A threonine on a loop of the target, the ferric uptake regulation protein from Bacteroidales, lay against tyrosine, leucine, serine and phenylalanine side chains of a 75-residue minibinder. Every structure and every effect on binding described here was computed, not measured.

Target sequence: MNTVQGTREYLLKYDIKPSMQRIAIMDYLMEHRVHPTADEIYNALYPTMPTLSKTTIYNTMKLFSEQGAVKALVIDEKNVRFDIDTSSHAHFMCLGCGCVYDLPIENQEAIQLEGVGELIITEIHLYYKGYCKKCAEENRKNILL

Starting binder: RTFKAKKAISFRHEEGGLYDDYLLVVEGDDIYLASVDGPEENVEADKVDASVWSKFSPLIQAQVKKAAAAYRARQ

The predicted pose of the binder on its target:
């Protein structure tokens, strides 16, 4: 169970001024580690916070991402998803069901690139797409094309 | 509903050293309310129906009534 004090301290760690709305949104992310979209966050919170607008959710998630408290994932072409786990790891999305999974990066050196002339690399995003076991069995013809 | 923030009445609800800001618009007999976080030009809000109203604390209810009266008086 998260506490208001623990969530407040997490926000302050990332230089985010706490508010009742920001605490509620961050609590959801800490309790539901399922790579949600902004709409999913809105729909989950609306029953208990009916004053919360979609605009506030989008702006809050932008702030959380800009301050480094969450990571924005563009693995789902339809909608940005959010990850409270900001550590270095990879993601997999099943093209059958749309579920997003965390994957470890076992060899960090294998994904590095040496400097390439005038380019400076500041971040690396590693996304895999394919089919989970269940969807692979249900869609075997489509995968083997 | 989407409405322009400059046409709304704003108010702040404070509790325990925290605060949330709200924008309120009245359209006919309907009250629209949204929480906001910083400056916005357009705000999406839902109608405050009986179900939503029943979830508000007495303090928020009083603030909404006051803001709605102020909105109507400004028209």
């Amino acid at each position: 169970m998260n506490t208001v004090q623990g969530t407040r301290e997490y926000l302050l760690k990332y230089d985010i001024k706490p508010s009742m709305q920001r605490i509620a949104i961050m609590d959801y992310l800490m309790e539901h580690r399922v790579h949600p979209t902004a709409d999913e966050i809105y729909n989950a919170l609306y029953p208990t916070m009916p004053t919360l607008s979609k605009t506030t959710i989008y702006n809050t998630m932008k702030l959380f991402s800009e301050q480094g408290a969450v990571k924005a994932l563009v693995i789902d072409e339809k909608n940005v998803r959010f990850d409270i786990d900001t550590s270095s790891h990879a993601h997999f999305m099943c093209l059958g069901c749309g579920c997003v999974y965390d994957l470890p990066i076992e060899n960090q050196e294998a994904i590095q690139l040496e400097g390439v002339g005038e380019l400076i690399i500041t971040e690396i995003h590693l996304y895999y797409k394919g089919y989970c076991k269940k969807c692979a069995e249900e869609n075997r013809k489509n995968i083997l094309l | 509903r989407t409405f322009k923030a400059k046409k709304a009445i704003s108010f702040r609800h404070e509790e325990g050293g925290l605060y949330d800001d709200y924008l309120l618009v009245v359209e006919g007999d309907d009250i629209y309310l949204a929480s906001v976080d910083g400056p916005e030009e357009n705000v999406e809000a839902d109608k405050v129906d009986a179900s939503v109203w029943s979830k508000f604390s007495p303090l928020i209810q009083a603030q909404v009534k006051k803001a709605a009266a102020a909105y109507r008086a400004r028209q």

That threonine was Thr51, and its binder partners were Tyr22, Leu33, Ser35 and Phe56. Nearby, binder residues 18 to 20 ran along the target where a loop entered the helix bearing Met20, Gln21 and Arg22. Each design was made from the best design so far and compared with it.

Following Lys55→Glu, predicted binding to the target was reduced. Lys55, in the binder's first helix, had hydrogen-bonded to the backbone of target Pro47 and rested against Pro50. The variant could not be placed reliably, but glutamate cannot donate such a bond, which may explain the loss. Lysine stayed.

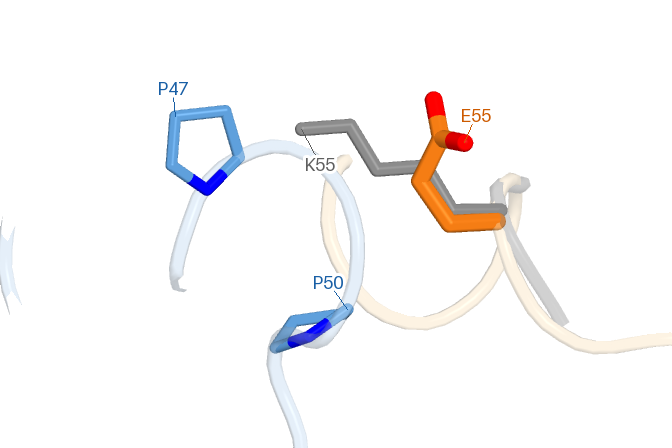
Lys55→Glu beside target Pro47 and Pro50, with the old side chain gray, the new one orange and target residues blue. Only one of the repeated predictions is pictured each time, with dashes for its possible hydrogen bonds; the discussion ignores those that don't recur across predictions.

With Asp46→Trp, the binder was predicted to bind less readily. Asp46, on its fifth strand, had only grazed target Tyr42 and Tyr46. The bulky indole may have been hard to accommodate, though no dependable model of the complex emerged to show this. The mutation was dropped.

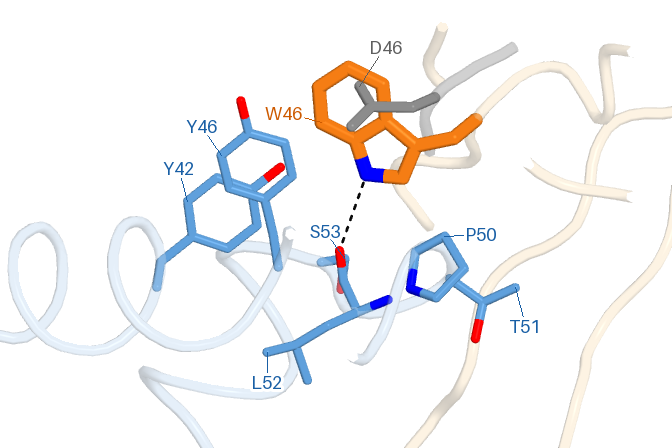
Asp46→Trp with target Tyr42, Tyr46 and the loop from Pro50 to Ser53.

Next, Ile9→Leu was examined, and modelled binding was enhanced by it. Neither side chain, on the binder's second strand, made steady contact with the target. Elsewhere, binder Tyr19 gained packing against target Ser19 and a backbone-to-backbone hydrogen bond with Met20, so leucine may have helped indirectly by adjusting how the sheet sat. This became the best design so far.

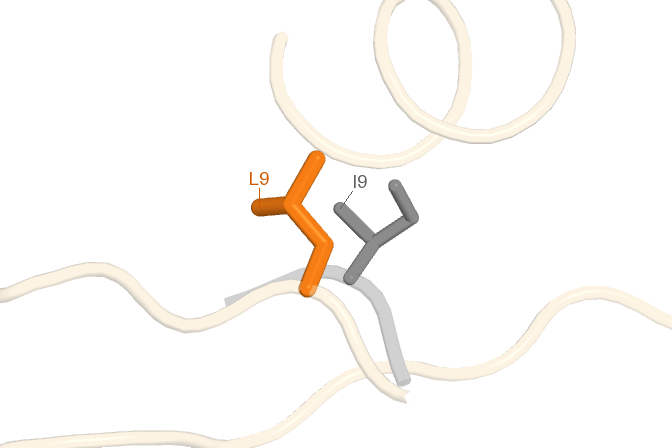
Ile9→Leu, with no target residue close enough to be drawn.

For Tyr19→Leu, the prediction was essentially no change in binding. Tyr19, on the binder's third strand, had touched target Lys17 and Ser19 and bonded to the Met20 backbone, whereas leucine merely brushed Lys17, Pro18 and Ser19. New packing may have compensated: binder Leu18 and Asp20 met target Ser19, and binder Asp46 met target Tyr46. Tyrosine was retained.

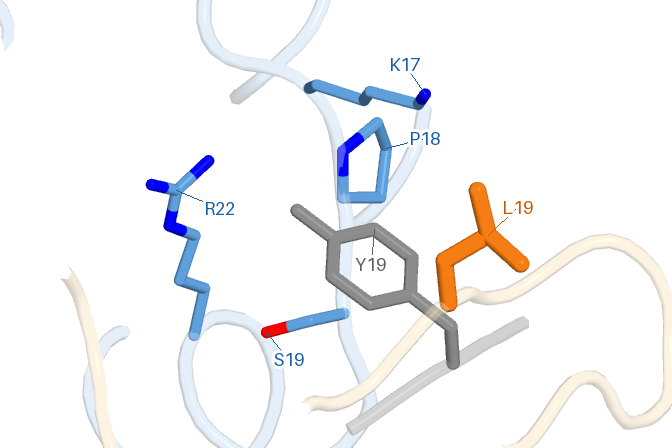
Tyr19→Leu with target Lys17, Pro18, Ser19 and Arg22.

Following Ser35→Asn, computed binding was about the same. On the binder's fourth strand, asparagine traded serine's hydrogen bond to target Gln21 for packing, but preserved the backbone bonds to Thr51 and Thr56. Main-chain bonds can survive a change of side chain, which probably accounted for the tolerance. Serine remained.

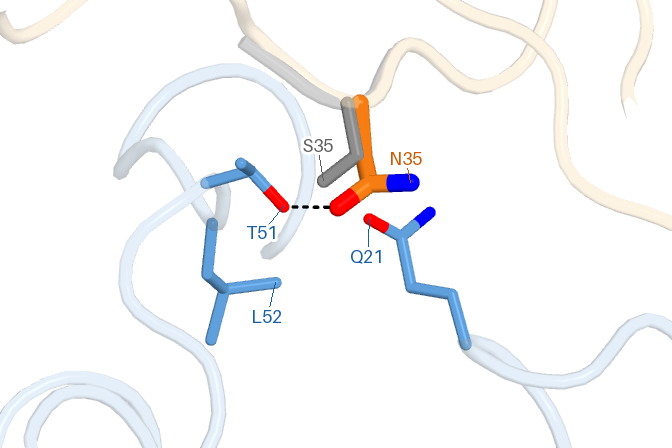
Ser35→Asn with target Gln21, Thr51 and Leu52.

Carrying Val36→Gly/Ala70→Glu, the binder was expected to bind far less readily. Its Val36, on the fourth strand, had lightly touched target Gln21 and Thr56, while Ala70, in its second helix, had no lasting contact. Glycine can loosen a strand, but no trustworthy arrangement was obtained and neither mutation was tested alone. Both were discarded.

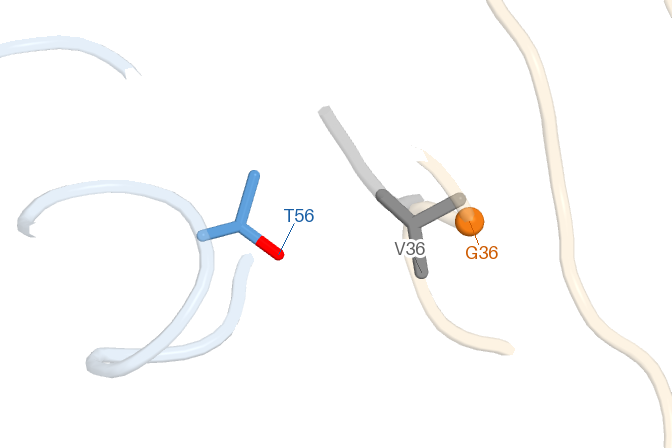
Val36→Gly near target Thr56, with the variant laid onto the earlier design's pose.

When Asp37→His was examined, predicted binding was greatly diminished. From a binder loop, Asp37 had formed a salt bridge with target Arg22, a hydrogen bond to Thr60 and a backbone hydrogen bond to Asn59. The variant's position was uncertain, but a mostly neutral histidine would be a poor substitute for a carboxylate facing arginine. Aspartate was kept.

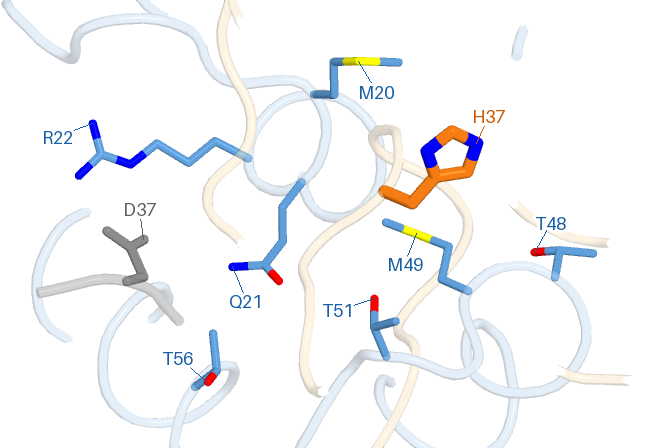
Asp37→His laid onto the earlier design's pose, with target residues including Gln21, Arg22 and Thr56.

The call on Arg12→Leu was a large drop in predicted binding. Arg12, on the binder's second strand, had sat near target Lys17, so removing the repulsion between like charges might have seemed helpful. Instead, the variant found no convincing placement, a result the contacts did not explain. Arginine stayed.

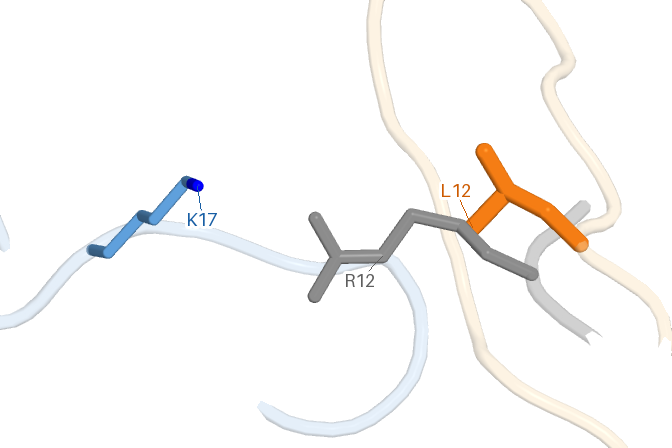
Arg12→Leu near target Lys17.

Following Asp20→Gln, computed binding was enhanced. Both side chains, on the binder's third strand, packed against target Met20 and Gln21 and hydrogen-bonded to their backbone at the start of the helix. Binder Asp37 gained packing against target Arg22, while binder Leu18 lost touch with target Pro18. The longer, neutral amide may have allowed a better fit, although its own contacts did not show why. The mutation joined Leu9 in the best design so far.

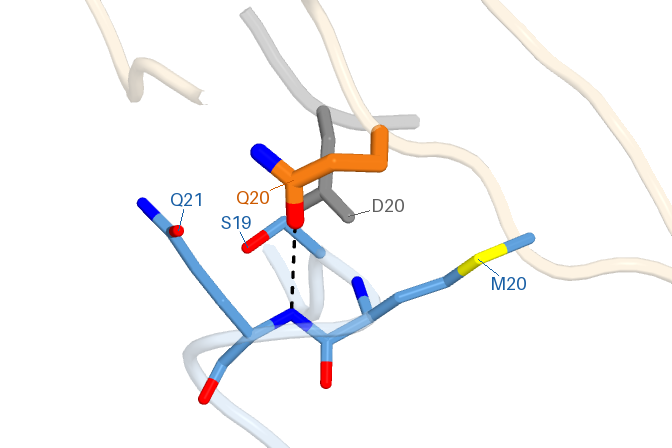
Asp20→Gln with target Ser19, Met20 and Gln21.

With Tyr22→Phe, the modelled binder bound less readily. Either ring, projecting from the third strand, lay against target Thr51, and binder Val36 even gained a backbone hydrogen bond to target Gln21. The hydroxyl thus seemed to matter, for reasons the contacts left unclear, and tyrosine was kept.

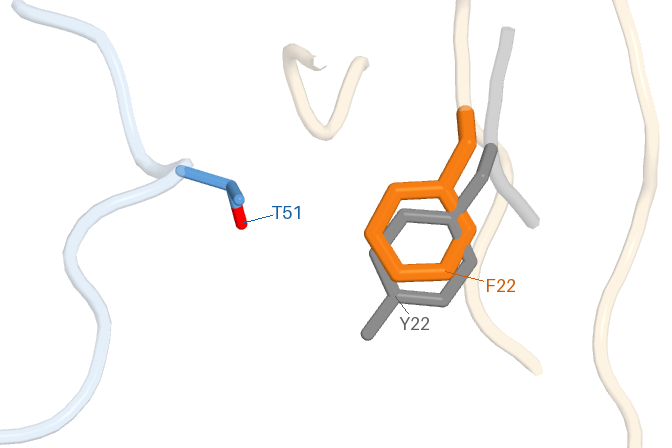
Tyr22→Phe beside target Thr51.

The pair Asp46→Val/Ile60→Leu was examined, and predicted binding was enhanced by it. Where binder Asp46 had skimmed target Tyr46, valine packed against Thr51. Position 60, in the binder's second helix, made no steady target contact before or after. Binder Leu18 also reached target Val4, and binder Glu44 met target Ser53. A compact nonpolar group may suit the threonine's methyl where tryptophan was too large, but the gain could not be assigned to either mutation alone. Both were carried forward.

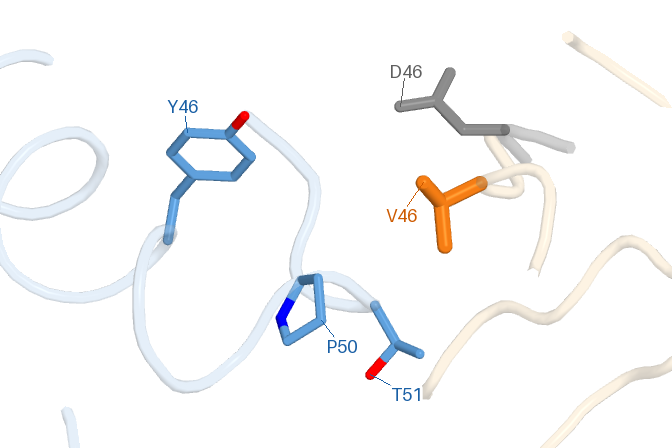
Asp46→Val with target Tyr46, Pro50 and Thr51.

For the reversal Gln20→Asp, the prediction was weaker binding. Contacts with target Met20 and Gln21 persisted, but binder Asp37 lost its hydrogen bonds to target Ser19 and Gln21, and binder Leu18 left target Val4. Binder Arg12 drew near the like-charged target Lys17, although binder Tyr19 and Ser35 gained contacts. Glutamine was again preferred, perhaps for how it positioned its neighbours, and it stayed.

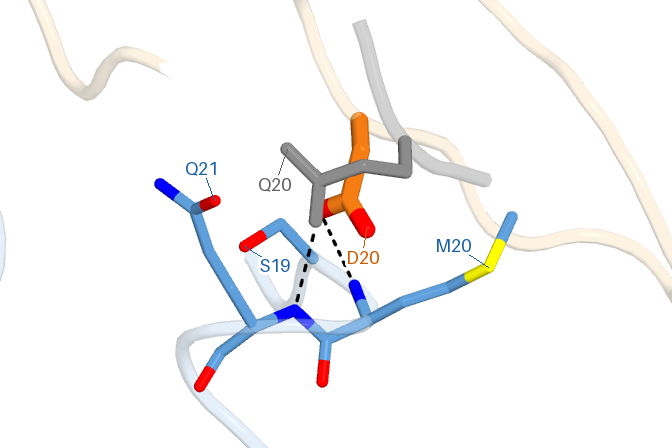
Gln20→Asp with target Ser19, Met20 and Gln21.

Following Glu15→Phe, modelled binding was practically unaltered. Both residues, on the binder's second strand, only brushed target Met20, so the ring apparently found little extra surface to bury. Binder Ser35 lost its backbone-to-backbone bond with target Thr51 at no evident net cost. The mutation was not adopted.

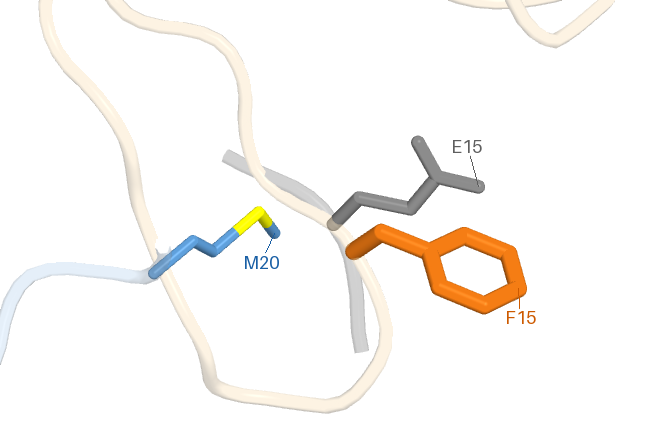
Glu15→Phe near target Met20.

Given Glu15→Tyr/Asp37→Leu, the binder was predicted to bind less readily. It shifted on the target, with its Tyr15 against target Thr48 and Met49 and its Leu37 against Gln21 and Leu52. Position 37 lost the salt bridge to target Arg22 and the hydrogen bonds to Ser19 and Gln21, and binder Tyr19 lost its backbone bond to target Met20. Removing the carboxylate was a plausible cause, as with histidine, but the mutations were not separated. Neither was kept.

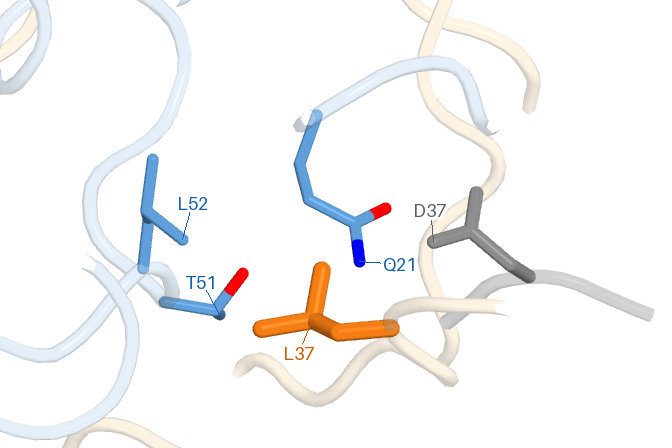
Asp37→Leu with target Gln21, Thr51 and Leu52, the old binder laid onto the new pose.

Ser35→Asn was examined again, now alongside Gln20, Val46 and Leu60, and computed binding was largely unaffected. Asparagine hydrogen-bonded to target Gln21 and Thr51 and packed against both. That may have offset the loss of serine's bonds to the Thr51 backbone and of binder Tyr22's contact with that threonine. Serine was retained.

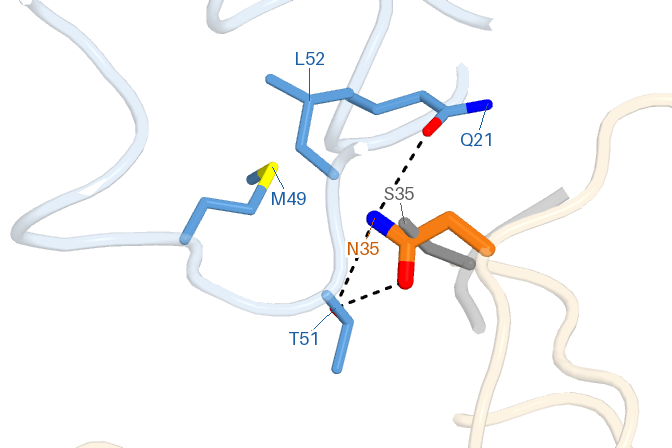
Ser35→Asn with target Gln21, Met49, Thr51 and Leu52.

The call on Asp37→Glu was little change in predicted binding. Glutamate reproduced the binder loop's hydrogen bonds to target Ser19 and Gln21, its packing and its salt bridge with Arg22. This suggested that the carboxylate mattered more than side-chain length. Aspartate remained.

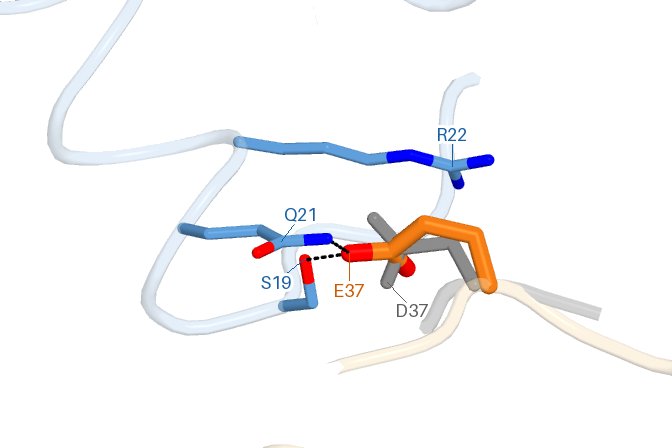
Asp37→Glu with target Ser19, Gln21 and Arg22.

The best design overall carried Ile9→Leu/Asp20→Gln/Asp46→Val/Ile60→Leu. Its predicted binding was far better than that of the starting binder, and its interface was modelled with confidence.

Final binder: RTFKAKKALSFRHEEGGLYQDYLLVVEGDDIYLASVDGPEENVEAVKVDASVWSKFSPLLQAQVKKAAAAYRARQ

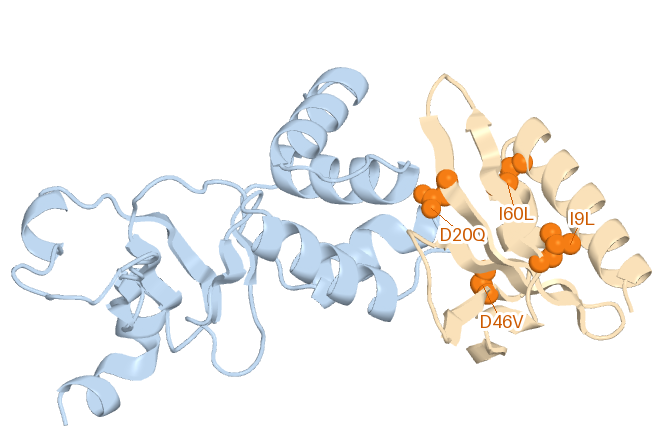
The whole final complex, with the target pale blue, the binder pale orange and side chains that differ from the start as orange spheres.

The predictions favored a binder that held two neighbouring patches. At the start of the target's Met20 helix, they favored glutamine over aspartate at binder position 20, and an acidic residue, aspartate or glutamate, at 37 facing target Arg22. Binder Leu18 supplied nonpolar packing against target Val4, Met20 and Ile23, while position 19 accepted tyrosine or leucine.

Around target Thr51 and Pro50, the favored binder offered tyrosine at 22, a small polar residue at 35, lysine at 55 and nonpolar surface from Leu33, Val46, Val52 and Phe56, with Val46 supported only together with Leu60. Away from direct contact, leucine was preferred at 9 and arginine at 12, and phenylalanine at 15 added nothing. The predictions argued against losing the binder's carboxylate at 37 or hydroxyl at 22, reversing its charge at 55, placing tryptophan at 46, or combining glycine at 36 with glutamate at 70.